Biochemist: The target is the ribosomal silencing factor RsfS from an unclassified Candidatus Margulisiibacteriota bacterium, and the binder is a nanobody.

Target sequence: MLKTEELIEIITNEAEALKANEIEVYDVSKQSNIVDYFIICSGTSNVHVESIANRISDKLREVHEKVSLDGTKSSKWIVIDVGPVMVHVMGVEERSKYNLEQIWKNSSIIYH

Starting nanobody: EVQLVESGGGLVQAGGSLRLSCVASGILGGVGLEAWYRQPPGNERDWVATILYGVTDYADSVKGRFTVSRDNAKNTLYLQMNSLEPEDTATYYCWDGSSEIWGQGTLVTVSS

Here is the predicted structure of the unmutated complex.
């Protein structure tokens, strides 16, 4: 089992490698009883969003036994559930539309 | 497929309270974002409240008066509305981010 910091480093490195936009990591453990970290990044197309999510999930499976993917049918928004860490890979327009970062306005940003 | 059904609307006098329910008739996906919106007569649909991973956010006009909550066992999203004002008169809709669907709405009328 990798420590959470190692999971975050893997996730951000893989997102960077595929040139995901606006990669942010929020420590939400003081606000949420469900997750400790919220990671969000963007892709420029449905294909790009899928590529980022698959790259991250494939790498995590190599080093973490279980991850779950879910999302919208259009692949404009994919979520990777890694237990204490939730990764949101969204199209740029979808991210702007829902502005999920707003809900974490009182959280510490630990990467951007 | 998922369907959302709102209930609990009705006629109430100013200063009163109502609790709206939104029951999902299926398994909601994993993106985790749910919200309440409202559409006053003759106006656009306005955001009211959001819940994500147990953390909530509210529009300024309802903050302190409305509370969103979720009962996972009943697969139900609630909106507790207190200190209702005539300006709260609207059709209230729930929304789910995973399926990107809306309920049919429930009418709330607040009389002076």
């Amino acid at each position: 089992m990798l420590k959470t910091e190692e999971l975050i480093e893997i996730i951000t490195n893989e997102a960077e490698a595929l040139k995901a936009n606006e990669i942010e990591v929020y420590d939400v453990s003081k606000q949420s009883n469900i997750v400790d970290y919220f990671i969000i990044c963007s892709g420029t197309s449905n294909v790009h969003v899928e590529s980022i999510a698959n790259r991250i999930s494939d790498k995590l499976r190599e080093v973490h036994e279980k991850v779950s993917l879910d999302g919208t049918k259009s692949s404009k928004w994919i979520v990777i559930d890694v237990g204490p860490v939730m990764v949101h890979v969204m199209g740029v327009e979808e991210r702007s539309k829902y502005n999920l970062e707003q809900i974490w306005k009182n959280s510490s940003i630990i990467y951007h | 497929e998922v369907q959302l059904v709102e209930s609990g609307g009705g006629l109430v006098q100013a200063g009163g309270s109502l609790r709206l329910s939104c029951v999902a008739s299926g398994i909601l996906g994993g993106v985790g974002l749910e919200a309440w919106y409202r559409q006053p007569p003759g106006n656009e649909r306005d955001w009211v409240a959001t819940i994500l991973y147990g953390v909530t956010d509210y529009a300024d006009s309802v903050k302190g008066r409305f509370t969103v909550s979720r009962d996972n066992a009943k697969n139900t999203l609630y909106l507790q509305m207190n200190s209702l004002e005539p300006e709260d008169t609207a059709t209230y809709y729930c929304w789910d981010g995973s399926s990107e669907i809306w309920g049919q709405g429930t009418l709330v009328t607040v009389s002076s």

How does it sit?

Structural biologist: Every structure here is modeled, and every verdict on binding is a prediction from those models rather than a measurement. Numbering is sequential along each chain, not by an antibody scheme.

In the binder's CDR1, V31 and L33 flank the target's W77. In CDR2, L52 and V55 rest against the target's helical I103 and W104, Y53 reaches strand residues F38, M86 and H88, and D57 forms a salt bridge with target K105. In CDR3, W95 meets target Y98 and E100 meets target T72. Each step is compared with the reference, the best design so far.

Biochemist: Is G30S, in CDR1, likely to harm binding?

Structural biologist: No, it is likely neutral, so the reference stays. G30 hydrogen-bonds to target D70 through its backbone. Serine keeps that bond and also leans on D70, to no evident benefit.

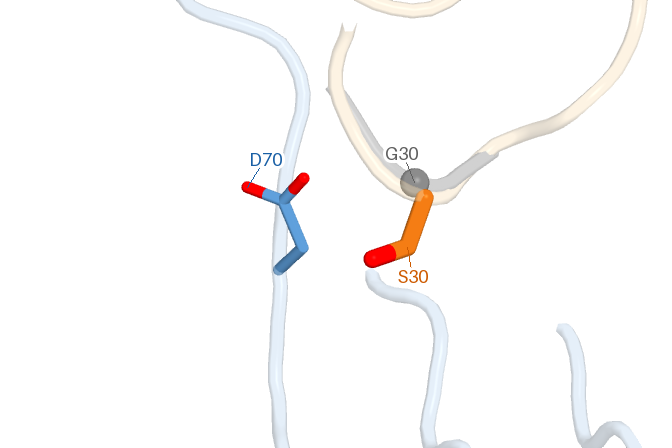
G30S near target D70, with the old side chain in gray, the new one in orange and target residues in blue. Here and below, any dashes link polar atoms that lie close in one sampled model; some don't hold up in repeat predictions, and the text doesn't count them.

Biochemist: Does G30H strengthen or weaken the complex?

Structural biologist: Neither, by prediction, and glycine stays. Histidine also keeps the backbone bond and touches target D70. Since a bulky ring fares like serine, the backbone probably does the work here.

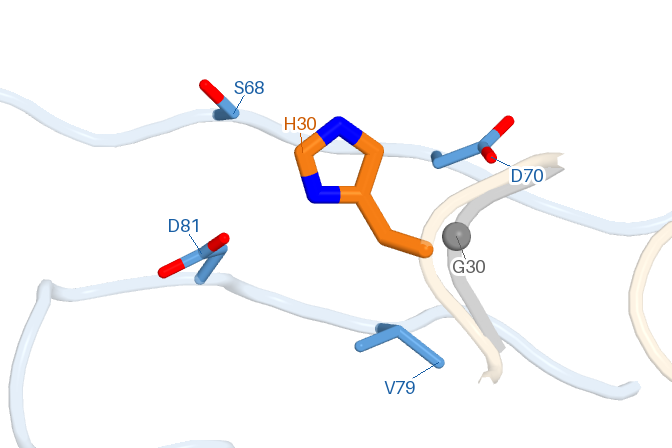
G30H with target S68, D70, V79 and D81.

Biochemist: Is L33Y, also in CDR1, better, worse or the same?

Structural biologist: Better in the prediction, and it becomes the reference. Tyrosine meets the same target residues as leucine, W77, Y98 and L100, but its broad ring plausibly fills this aromatic patch more fully. Binder D57 also gains contact with target I103, and binder W95 with target W77.

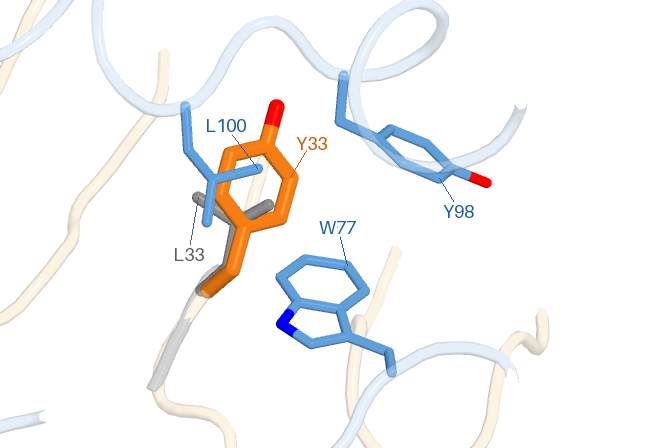
L33Y with target W77, Y98 and L100.

Biochemist: Assume T56Y is introduced in CDR2. Is binding predicted to drop?

Structural biologist: Yes, sharply. Threonine only grazes target I103, and tyrosine finds no lasting partner. A few contacts form nearby, but binder Y53 loses target V35, W104 and its hydrogen bond to H88. The added bulk seems to unsettle the loop.

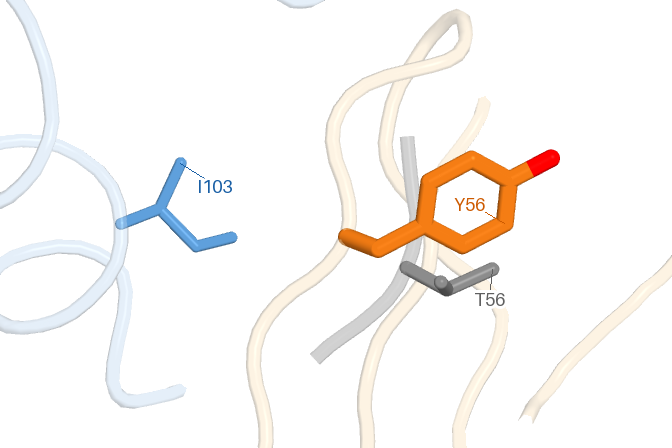
T56Y beside target I103.

Biochemist: Does T50Y, in the same loop, make a better binder?

Structural biologist: No, a worse one is predicted. The ring turns a glancing touch on target I103 into real contact, but binder D57 loses both I103 and its salt bridge to target K105. That looks like a poor trade.

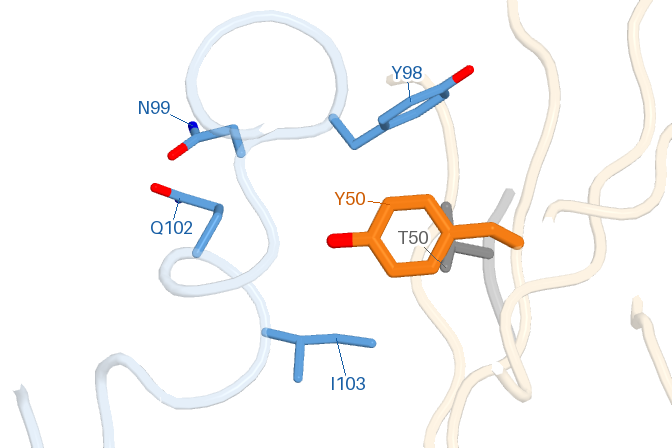
T50Y with target Y98, N99, Q102 and I103.

Biochemist: Back in CDR1, which way, if any, would V31I move binding?

Structural biologist: Upward, the model predicts, so I31 joins Y33 in the reference. Valine at this stage touches target W77 and V79. Isoleucine keeps both and restores the starting design's contact with G71. Its extra carbon probably gives a snugger nonpolar fit.

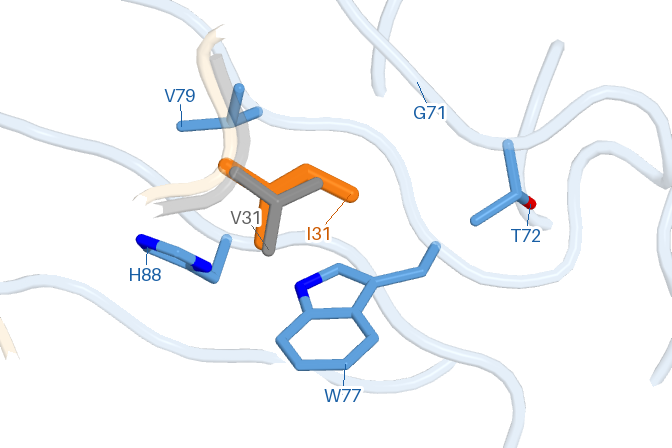
V31I with target G71, T72, W77, V79 and H88.

Biochemist: Is Y53Q, in CDR2, likely to be harmful?

Structural biologist: Yes, likely harmful. Glutamine retains tyrosine's backbone bond to target S32, its hydrogen bond to H88 and its contacts with F38 and M86. It misses V35 and W104, though, and binder V55 loses W104 too. An amide apparently replaces the polar role without the ring's coverage.

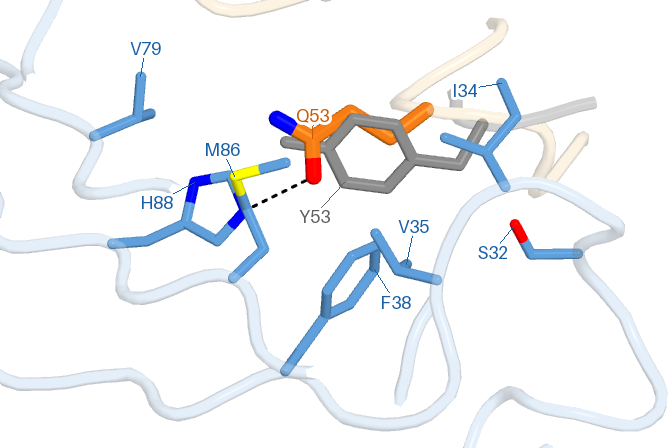
Y53Q with target S32, V35, F38, M86 and H88.

Biochemist: Would I31Y strengthen or weaken the complex?

Structural biologist: It is predicted to weaken it. Tyrosine keeps isoleucine's partners and adds hydrogen bonds to the target backbone at D70 and W77. Yet binder Y33 loses target Y98, and binder E100 loses target T72. The ring may gain its bonds at the expense of the surrounding fit.

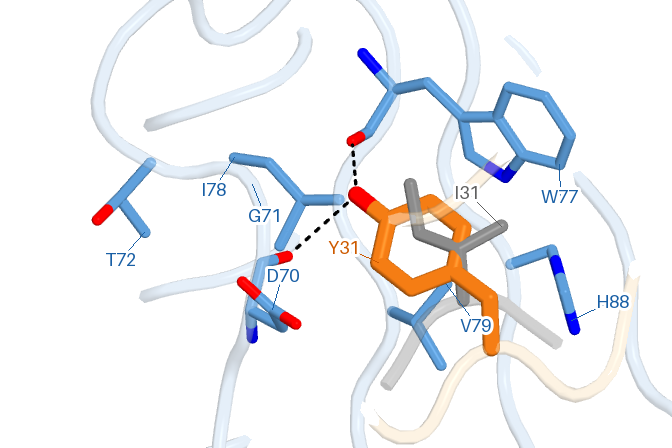
I31Y with target D70, G71, W77 and V79.

Biochemist: How does Y33T compare with the reference?

Structural biologist: It is predicted to be far worse. Where tyrosine lies against target W77, Y98 and L100, threonine only brushes W77 and L100. With leucine faring between the two, this patch seems to reward a large hydrophobic surface.

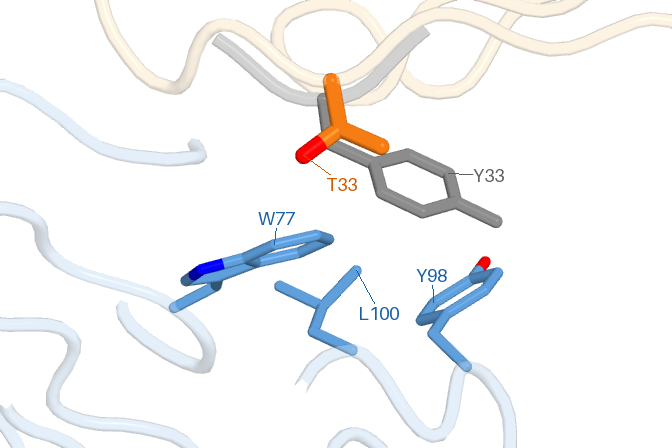
Y33T with target W77, Y98 and L100.

Biochemist: Suppose G97I goes into CDR3. Does predicted binding fall?

Structural biologist: Yes, it falls. Glycine hardly reaches target T72 and W77, whereas isoleucine contacts both, plus Y98. Despite further gains elsewhere, binder W95 loses target Y98 and binder D57 loses target I103. The branched side chain may crowd out more useful contacts.

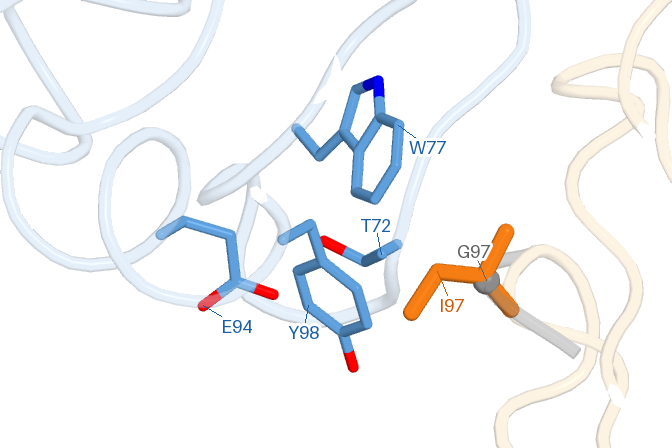
G97I with target T72, W77, E94 and Y98.

Biochemist: Does Y53F improve the binder?

Structural biologist: No, it is predicted to be much worse. Phenylalanine still touches target F38 and M86 and picks up V79, but without a hydroxyl it cannot keep the hydrogen bond to H88. Its contacts with V35 and W104 go, as does binder D57's salt bridge. The hydroxyl probably holds the ring in position.

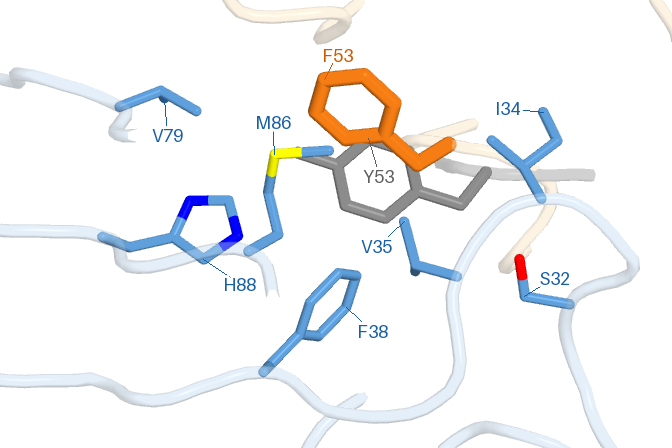
Y53F with target V35, F38, V79, M86 and H88.

Biochemist: In what direction would Y53W take binding?

Structural biologist: Steeply downward, by prediction. Tryptophan keeps target S32, F38 and M86 and reaches I34, but gives up V35, W104 and the H88 bond. Binder V55 loses target S32 and W104, and the D57 salt bridge breaks again. A bigger ring apparently cannot reproduce tyrosine's geometry.

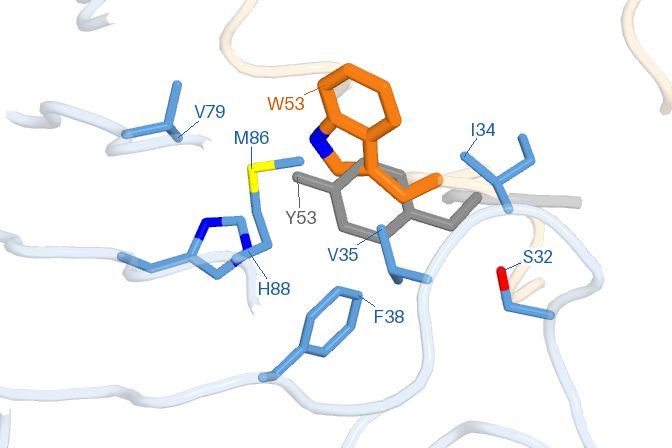
Y53W with target S32, I34, V35, F38, M86 and H88.

Biochemist: Is E100L, in CDR3, likely to hurt?

Structural biologist: Yes, it likely does. The binder's glutamate touches target T72 and sits near the like-charged target E94. Leucine keeps the T72 contact and removes that potential repulsion, so the contacts don't explain the decline.

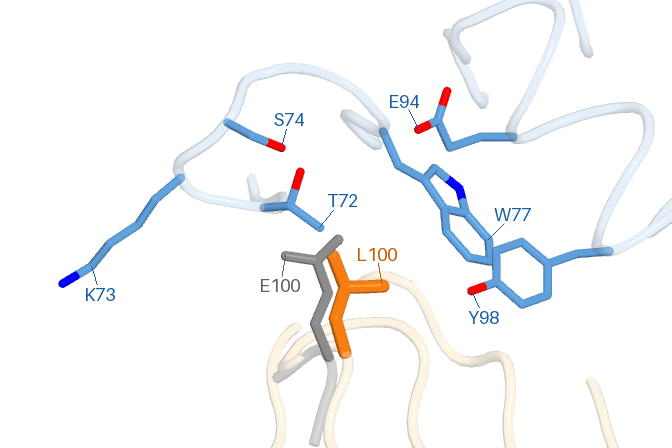
E100L with target T72, K73, E94 and Y98.

Biochemist: Does E100D tighten or loosen the complex?

Structural biologist: It loosens it greatly in the prediction. The shorter aspartate leaves target T72 and hydrogen-bonds to Y98. Meanwhile, binder G30 loses its bond to target D70, and binder I31 loses target G71 and W77. That weakened CDR1 grip may account for the size of the drop.

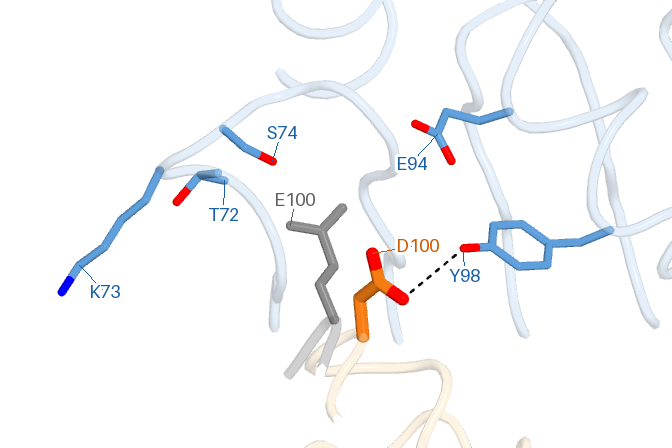
E100D with target T72, K73, E94 and Y98.

Biochemist: Is I31R better, worse or the same?

Structural biologist: Predicted worse. Of isoleucine's target partners, G71, W77 and V79, arginine retains only V79, and it forms no salt bridge with nearby D70. As with I31Y, binder E100 loses target T72. The site seems to prefer a compact, nonpolar side chain.

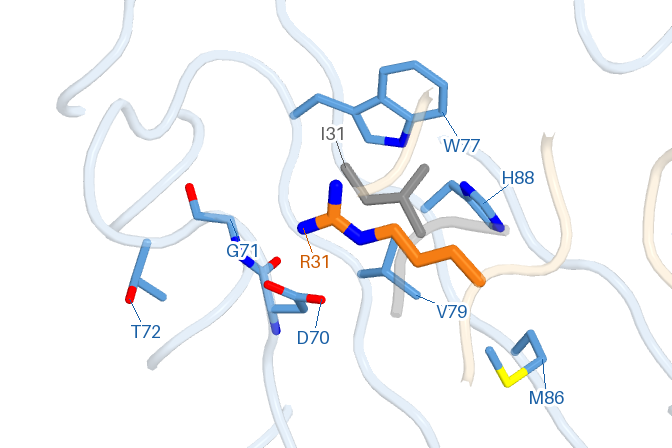
I31R with target D70, G71, W77 and V79.

Biochemist: If Y53R is introduced, is binding expected to drop?

Structural biologist: Yes, by a lot. Arginine keeps target S32, F38 and M86 and forms a salt bridge with D81, but loses V35, W104 and the H88 bond. The binder shifts, and its L52 comes off target I103. Of the replacements for Y53, only glutamine keeps the H88 bond, which may be why it suffers least.

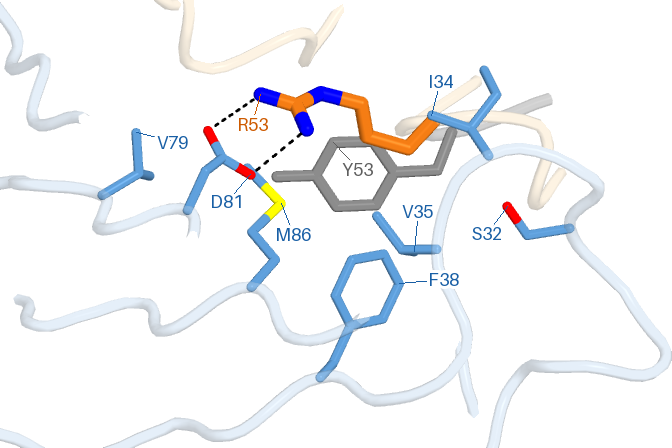
Y53R with target S32, V35, F38, D81 and M86.

Biochemist: Does L52P, next door, make a better binder?

Structural biologist: No, a far worse one is predicted. Leucine nestles against target L100, I103 and W104. With proline, the model cannot place the binder reliably, so there are no new contacts to interpret. Proline may both shrink the hydrophobic contact and distort CDR2's backbone.

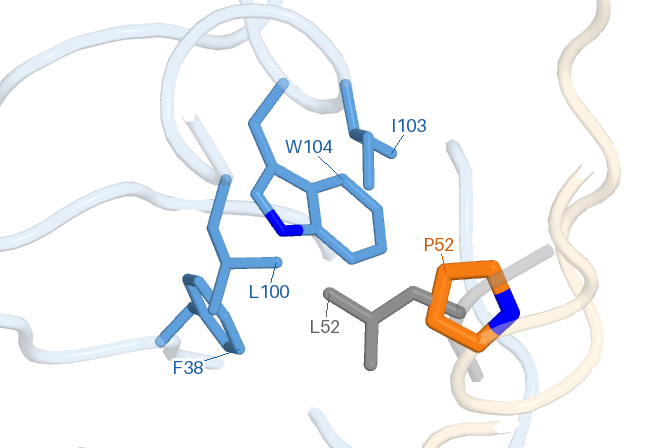
L52P with target F38, L100, I103 and W104.

Biochemist: Which way would G29S, in CDR1, move binding?

Structural biologist: Upward in the prediction, making it the new reference. Like glycine, serine only skims target D70. Elsewhere, binder W95 gains a hydrogen bond to target Y98, and binder E100 moves away from target T72 and the like-charged E94. Serine might restrain a flexible loop, but its own contacts don't explain the gain.

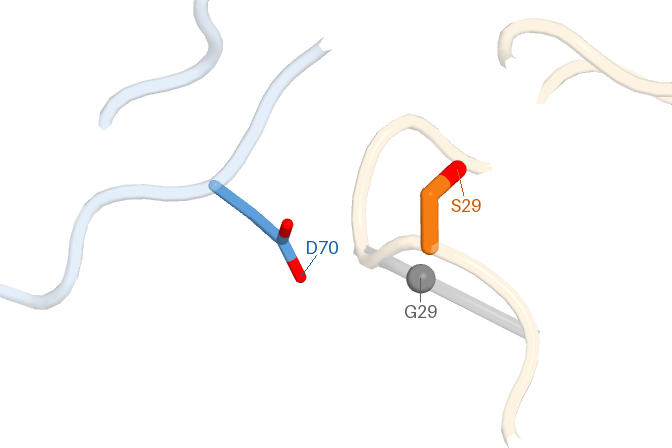
G29S near target D70.

Biochemist: Which design comes out best overall?

Structural biologist: The one carrying G29S+V31I+L33Y. It is predicted to bind far better than the start, with a confidently modeled interface.

Final nanobody: EVQLVESGGGLVQAGGSLRLSCVASGILSGIGYEAWYRQPPGNERDWVATILYGVTDYADSVKGRFTVSRDNAKNTLYLQMNSLEPEDTATYYCWDGSSEIWGQGTLVTVSS

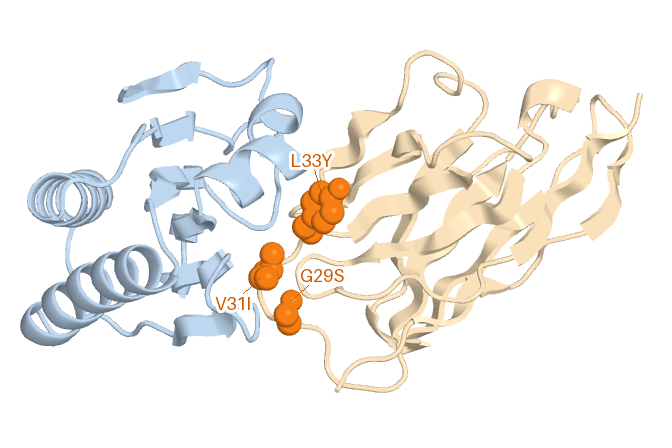
The final complex, with the target in pale blue, the binder in pale orange and side chains that differ from the start as orange spheres.

Biochemist: So what does this target want from a binder?

Structural biologist: The predictions favor close hydrophobic contact in two areas. Around target W77, they favor isoleucine at binder position 31, reaching G71 and V79, and tyrosine at 33, reaching Y98 and L100. Binder W95 also holds target Y98. Serine is preferred to glycine at 29, while 30 bonds to target D70 through its backbone and tolerates serine or histidine.

Around target I103 and W104, they favor keeping CDR2 intact. Position 53 wants tyrosine, with a ring for target V35, F38, M86 and W104 and a hydroxyl for H88. The binder's L52 and V55 cover the helix, and its D57 pairs with target K105, although V55 and D57 are never swapped here.

The predictions disfavor added bulk at binder positions 50, 56 and 97, tyrosine or arginine at 31, a small polar residue at 33, proline at 52, and leucine or aspartate in place of E100. Above all, they warn against gaining a new contact by dislodging established ones.